Target, pseudoazurin from Paracoccaceae: MKQTRRQHLVMIGGAMAATVASSHAALASGEMHEIDMLNVDPDDRQQRMLFKPAIVRVQPGDSIKFLATDRGHNAQSIDGMTPEGAEAFSGRINEEIEITLDVEGTYGYICQPHQTMGMIGFILVGDFTTNLEDVRTAAGALRGRDTTRRVEEYLAEIDAIATEEGLA

Starting nanobody: EVQLVESGGGLVQPGRSLTLSCAASGFTFEVELMGWYRQAPGKQRELVAAIDDDGTIYADSVKGRFTISRDNAKNSIYLQMNSLRPEDTALYYCARFYYIGGKNFVVWGQGTQVTVSS

Predicted starting complex, target first:
Amino acid sequence: MKQTRRQHLVMIGGAMAATVASSHAALASGEMHEIDMLNVDPDDRQQRMLFKPAIVRVQPGDSIKFLATDRGHNAQSIDGMTPEGAEAFSGRINEEIEITLDVEGTYGYICQPHQTMGMIGFILVGDFTTNLEDVRTAAGALRGRDTTRRVEEYLAEIDAIATEEGLA
Amino acid sequence: EVQLVESGGGLVQPGRSLTLSCAASGFTFEVELMGWYRQAPGKQRELVAAIDDDGTIYADSVKGRFTISRDNAKNSIYLQMNSLRPEDTALYYCARFYYIGGKNFVVWGQGTQVTVSS
Repeated sequence: MKQTRRQHLVMIGGAMAATVASSHAALASGEMHEIDMLNVDPDDRQQRMLFKPAIVRVQPGDSIKFLATDRGHNAQSIDGMTPEGAEAFSGRINEEIEITLDVEGTYGYICQPHQTMGMIGFILVGDFTTNLEDVRTAAGALRGRDTTRRVEEYLAEIDAIATEEGLA
Repeated sequence: EVQLVESGGGLVQPGRSLTLSCAASGFTFEVELMGWYRQAPGKQRELVAAIDDDGTIYADSVKGRFTISRDNAKNSIYLQMNSLRPEDTALYYCARFYYIGGKNFVVWGQGTQVTVSS
């Protein structure tokens, strides 16, 4: 399993700096990241009502598209988990909203029909630690045993990411 | 404001059937999703069945036994529950999900008890 050559080939194909510099300006829009909205995790059928991936690490200017892979879900911001200066989002059920994230911080969101069943996720943009204290405070108002367990696990993972990146 | 009233719960023997009804009253809004959820003692609330304009959704544990349907003229949804088992014992709630003014709202009923016991 040799990842280095594979990643290098992808980088060479997408990042030919000299010739692609002007094309890179035209491609200056960030990367697109896709998040599935699921009834069941196909990799762990005991996990239900979830976003996958539940934690997405991105940079300012990247976009998120929520995929209605399973019906009956939406993605909407949690009150208190939107960085200052950012706009909250609120998709309709089954709507595959696409959002571009320019403001650094942690964005916490839910599926409103299934919030108490653990359907919550986080998007980490740039220096995502800027509003983590607010995120933890707002998380205290969330209800549901699966939700509480997942939030605790996700916030611990987010802390680990912050440490690994030298942000904590 | 929309209010939801469930009915049709009760005590039944295993293998029997029940039909739950949920009627909405108040001003009618365009609904995004309607459904039945249940909560057994000591358990989290879980989806049983849901319906929207594109079709129906069922929890794996009830597929083939339960059927959700709607009657828009009566502002109602129904849950036909066949081949009931003790593990179906729960408080059953109906829910309606709305999207109004760019925001999502949910209305829950008060619940109707279903008890499946010998």

All structures and binding effects described here are computed predictions, not experimental findings.

## Design 1

The binder's CDR3 receives K to R at position 103 and N to D at position 104 (numbering is sequential along each chain). Binder K103 only grazes target S90, whereas N104 hydrogen-bonds to target Q76, S90 and the G91 backbone and rests against Q112. The pair is notable because it is predicted to impair binding severely. No reliable pose emerges; a charge at 104 may suit this neutral polar site poorly, but neither mutation is isolated.

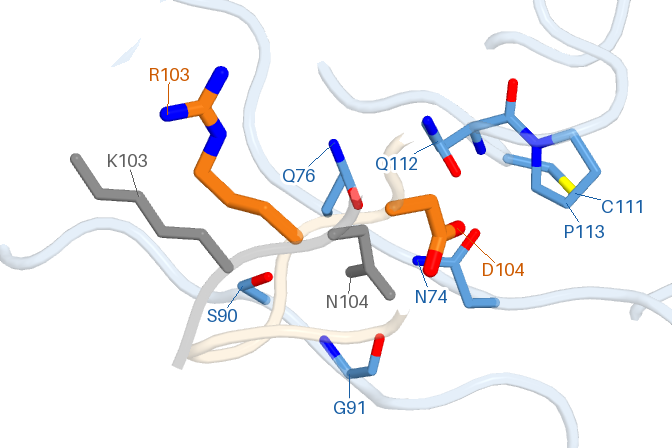
Binder R103 and D104 overlaid on the earlier pose near target Q76, S90 and Q112, with old side chains gray, new ones orange and target residues blue. In every panel, a dashed line is a polar contact in that particular model; some don't hold up in repeat predictions, and the text doesn't count them.

## Design 2

D to E at position 52 accompanies N to H at position 104. Binder D52, in CDR2, forms a salt bridge with target R71 and a hydrogen bond with N94. Relative to the incumbent, still the starting nanobody, the predicted interaction is weaker. Both new residues keep the old partners, and H104 adds target N74. Elsewhere, bonds to the target backbone appear, but binder E32 loses its salt bridge and F97 leaves target I93, suggesting that the larger side chains disturb their neighbors.

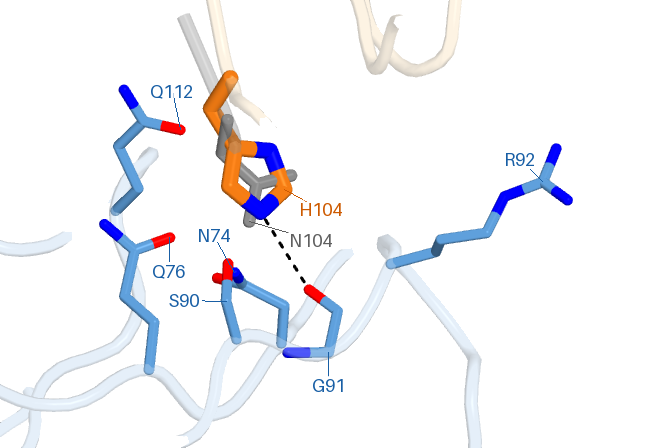
N to H at binder position 104, with target N74, Q76 and S90.

## Design 3

Y to H at position 99 replaces a CDR3 tyrosine that lies against target R92 and hydrogen-bonds to the S90 backbone. The computed verdict is neutral for binding, and the incumbent stays. Histidine keeps only the R92 packing, so the hydrogen bond appears dispensable.

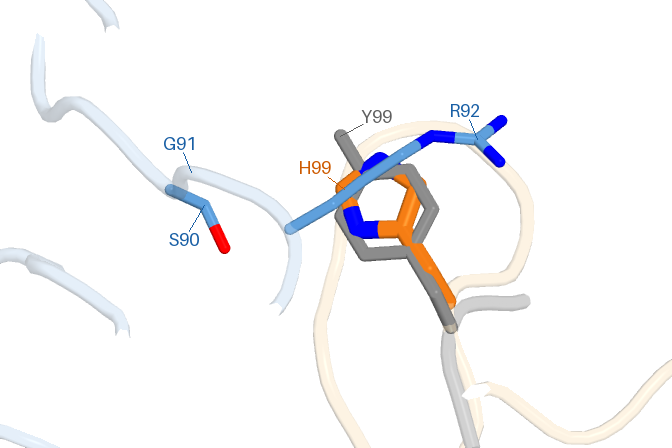
Y to H at binder position 99, with target S90 and R92.

## Design 4

N to Y at position 104 removes the amide that engages target Q76, S90 and G91. The prediction flags a possible large loss of affinity. The binder cannot be placed with confidence, plausibly because the ring is too bulky for this site.

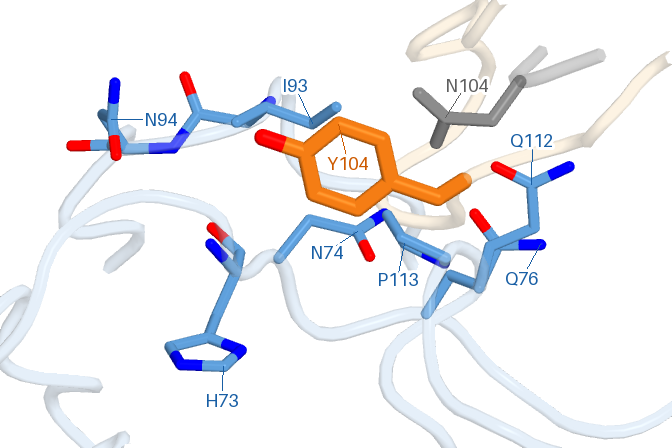
N to Y at binder position 104, overlaid on the earlier pose near target N74, Q76 and Q112.

## Design 5

I to K at position 57 alters a CDR2 residue packed against target R71. It is expected to weaken binding greatly. No dependable pose results, and repulsion between lysine and arginine is a likely cause.

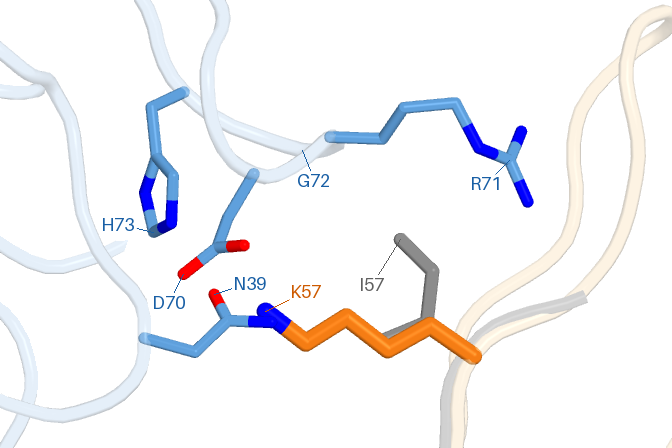
I to K at binder position 57, overlaid on the earlier pose near target R71.

## Design 6

F to H at position 97 changes the CDR3 ring that contacts target I93, Q112 and P113. If tested, it should fall far behind the incumbent. The pose becomes uncertain, perhaps because a smaller, polar ring covers this largely nonpolar patch poorly.

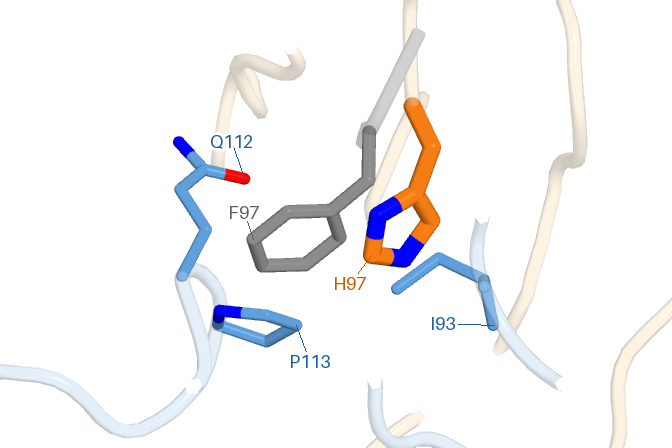
F to H at binder position 97, with target I93, Q112 and P113.

## Design 7

G to L at position 102 replaces a CDR3 glycine whose backbone hydrogen-bonds to target S90. The mutation merits attention because it impairs predicted binding. No clear pose is obtained; the loop may need a conformation that glycine adopts more easily.

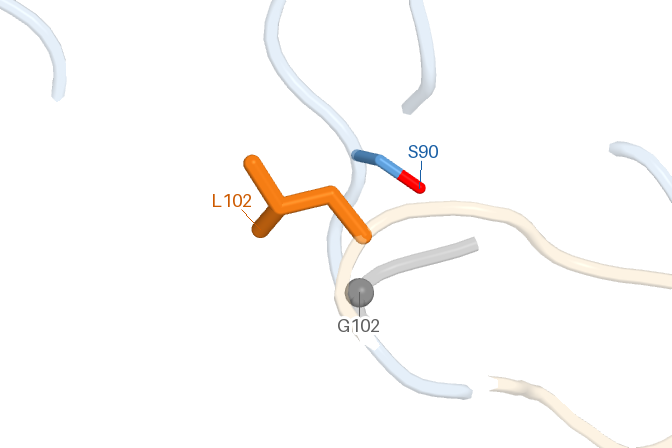
G to L at binder position 102, overlaid on the earlier pose near target S90.

## Design 8

E to M at position 32 removes a CDR1 glutamate that pairs with target R92 and touches I93. Relative to the incumbent, the modelled interaction is stronger, and the mutation is carried forward. Methionine packs against both residues, which may compensate for the lost salt bridge. Binder Y37 also gains a hydrogen bond to the target P113 backbone and binder E46 meets target M117, while binder Q44 leaves target G144.

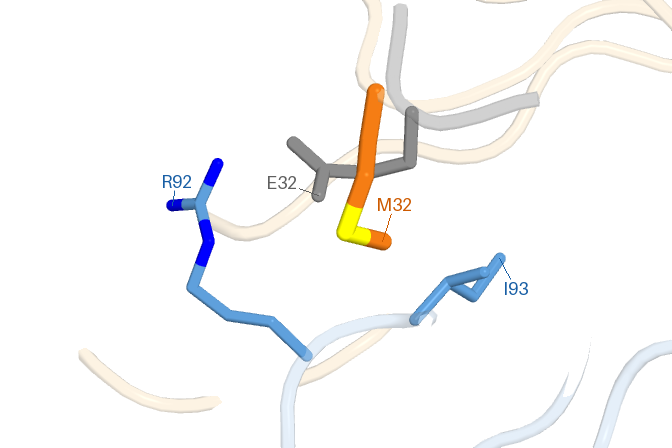
E to M at binder position 32, with target R92 and I93.

## Design 9

This design combines F to Y at position 29, M to D at position 32 and Y to H at position 99. Binder F29 has no steady contact, M32 touches target R92 and I93, and Y99 engages target S90 and R92. The computed verdict is stabilizing for binding, and all three mutations enter the incumbent. D32 restores the salt bridge to R92 while touching I93, H99 keeps only the R92 packing, and Y29 remains uninvolved. The shorter acid may pair well with the arginine, although its contribution is not isolated.

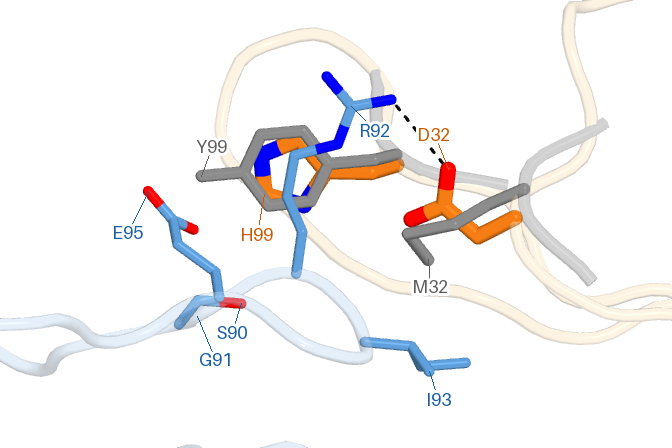
M to D at binder position 32 and Y to H at position 99, with target S90, R92 and I93.

## Design 10

V to P at position 31 and M to E at position 34 change CDR1 residues without steady target contacts. The prediction flags a possible affinity gain, and this design becomes the incumbent. Neither new residue engages the target, although binder N104 now packs against target Q76. The contacts do not readily explain the gain; altered loop shape is one possibility.

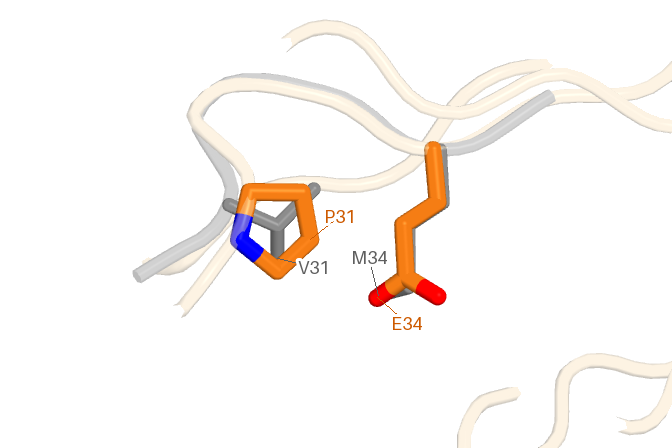
V to P at binder position 31 and M to E at position 34, with no target residue close enough to draw.

## Design 11

D to V at position 32 and N to Y at position 104 replace the partners of target R92 and of target Q76, S90 and G91, respectively. They are expected to weaken binding sharply. No reliable pose remains, and design 4 suggests that tyrosine alone could account for this.

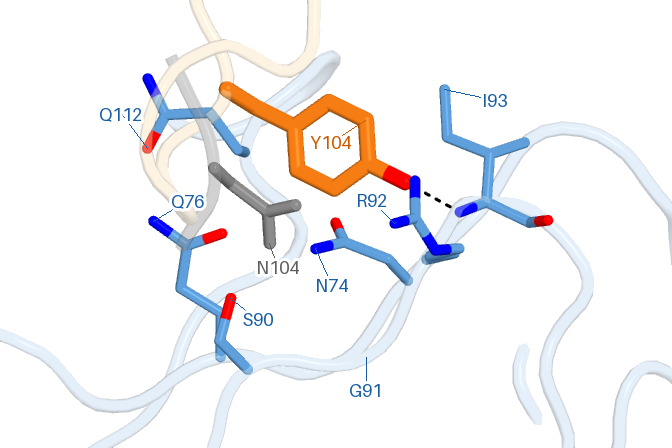
N to Y at binder position 104, with target Q76, S90 and G91.

## Design 12

N to H at position 104, now alone, again replaces the amide bonded to target Q76, S90 and G91. If tested, it should trail the incumbent by a wide margin. Unlike design 2, it yields no trustworthy pose, suggesting that even a polar ring substitutes poorly for the compact amide.

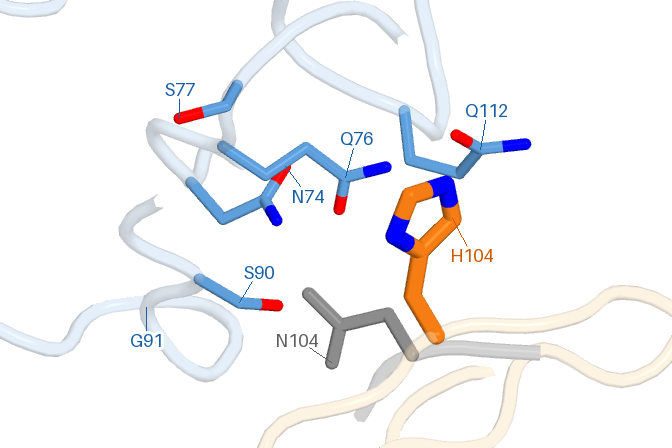
N to H at binder position 104, with target Q76, S90 and G91.

## Design 13

D to E at position 32 and H to Y at position 99 revert two contacts with target R92, while I to V at position 100 changes a residue with no steady partner. The set is of interest because it is predicted to impair binding severely. E32 keeps the salt bridge and Y99 regains the target S90 backbone, but binder E46 and N104 lose their packing against target M117 and Q76, respectively. These modest changes hardly explain so large a loss.

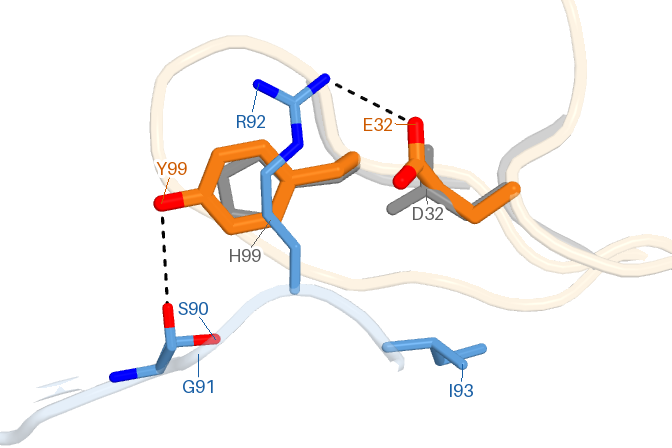
D to E at binder position 32 and H to Y at position 99, with target S90 and R92.

## Design 14

L to F at position 33 enlarges a CDR1 residue seated against target I93 and P113. Relative to the incumbent, the predicted interaction is much weaker. Phenylalanine trades P113 for target G72, and binder Q44 loses hydrogen bonds to target R145 and D146. The ring may nudge the binder enough to loosen these framework contacts.

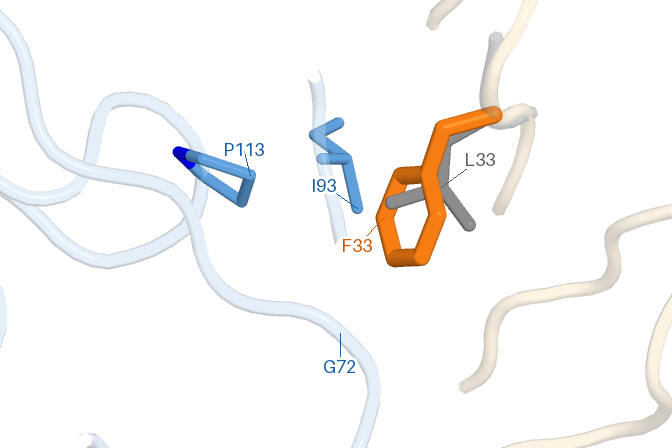
L to F at binder position 33, with target G72, I93 and P113.

## Design 15

D to Q at position 52 and N to L at position 104 replace the polar partners of target R71 and N94 and of target Q76, S90 and G91. The computed verdict is strongly destabilizing for binding. The pose shifts: Q52 moves to target R92 and I93, L104 scarcely reaches the target, and binder D53 takes over the R92 salt bridge from D32. Losing both polar anchors probably lets the binder slide.

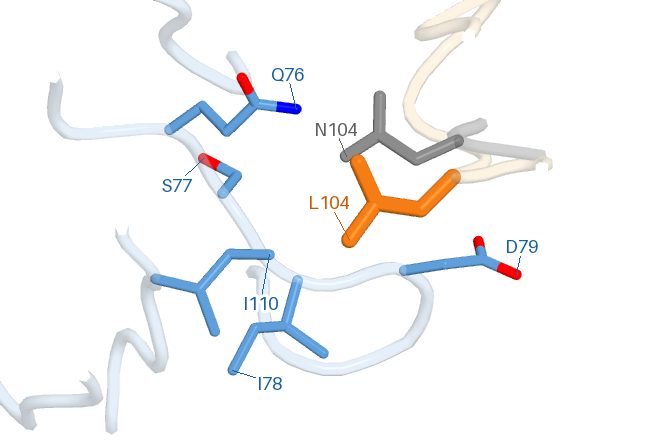
N to L at binder position 104, with the old binder overlaid on the new pose near target Q76, D79 and I110.

## Design 16

The mutations are L to Y at position 33, G to H at position 55 and H to Y at position 99. Binder L33 contacts target I93 and P113, G55 grazes target R71, and H99 lies against target R92. The prediction flags a possible large loss of affinity. Y33 adds target G72, H55 packs against R71 and Y99 bonds to the target S90 backbone, yet binder Q44 loses a bond to target D146 and binder E46 leaves target M117. The resemblance to design 14 points tentatively to the ring at 33.

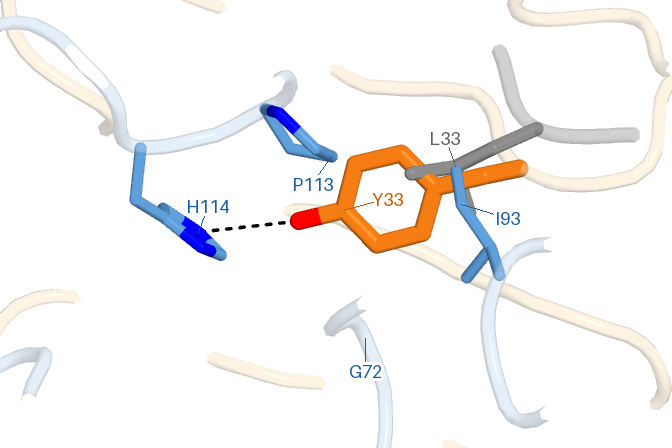
L to Y at binder position 33, with target G72, I93 and P113.

## Design 17

D to Q at position 32 and D to Y at position 52 remove the acids paired with target R92 and R71, and F to S at position 105 changes a marginal contact with target Q112. Together they are expected to weaken binding greatly. Q32 turns to target I93, Y52 rests against target R71 and G72, and S105 stays marginal. Binder D54 picks up R71, but this apparently cannot offset the lost salt bridges and the departure of binder F97 from I93.

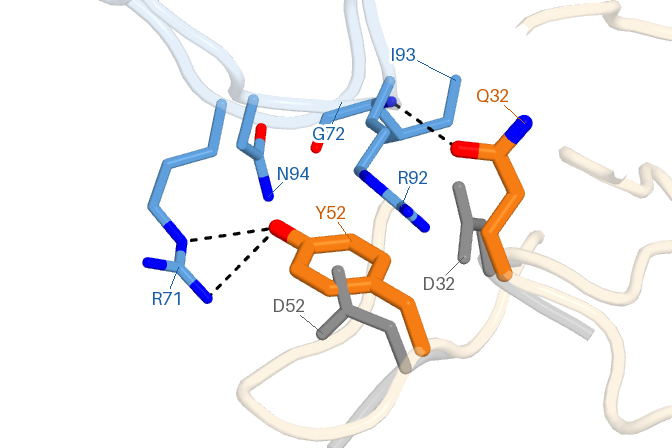
D to Q at binder position 32 and D to Y at position 52, with target R71, R92 and I93.

## Design 18

L to K at position 33, N to L at position 104 and F to S at position 105 change the residues facing target I93 and P113, the Q76 and S90 site, and Q112, respectively. If tested, the design should finish far behind the incumbent. No convincing pose is found, plausibly because a charge now faces a nonpolar patch and a hydrocarbon faces a polar one.

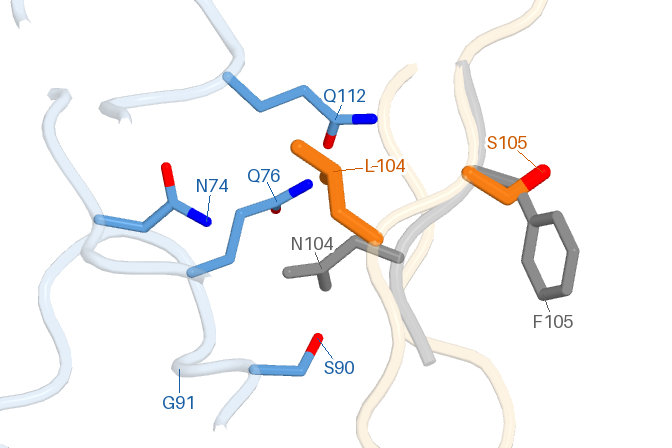
Binder L104 and S105 overlaid on the earlier pose near target Q76, S90 and Q112.

## What the predictions favor

The best overall is design 10: EVQLVESGGGLVQPGRSLTLSCAASGFTYEPDLEGWYRQAPGKQRELVAAIDDDGTIYADSVKGRFTISRDNAKNSIYLQMNSLRPEDTALYYCARFYHIGGKNFVVWGQGTQVTVSS

It carries Y29, P31, D32, E34 and H99, has a confidently modelled interface, and is predicted to bind far better than the starting nanobody.

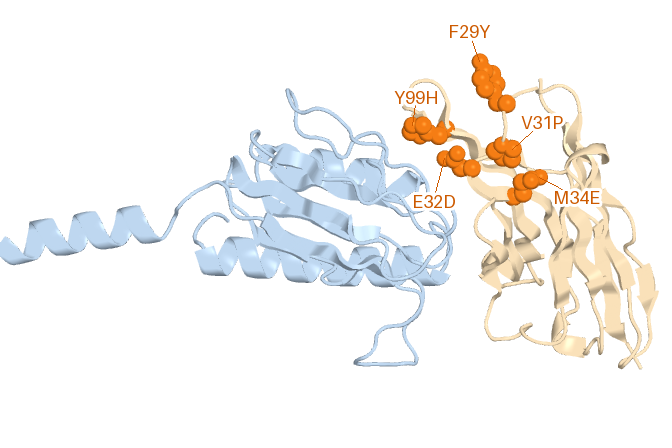
The final complex, with the target pale blue, the binder pale orange and side chains that differ from the start as orange spheres.

The predictions favor asparagine at binder position 104, hydrogen-bonded to target Q76, S90 and G91; every design replacing it fares worse. They also favor nonpolar L33 and F97 over target I93 and P113, and aspartates at binder positions 32 and 52 opposite target R92 and R71, although methionine also serves at 32. Histidine suffices at 99, and P31 and E34 help as a pair without steady contacts. The binder's framework extends the interface, notably through Q44 near target D146, E46 against target M117 and D60 paired with target R48, though none of these is varied.

The predictions disfavor rings at binder positions 33 and 104, histidine at 97, lysine at 57 and leucine in place of G102. Added local contacts are no guarantee of stronger predicted binding when others loosen elsewhere.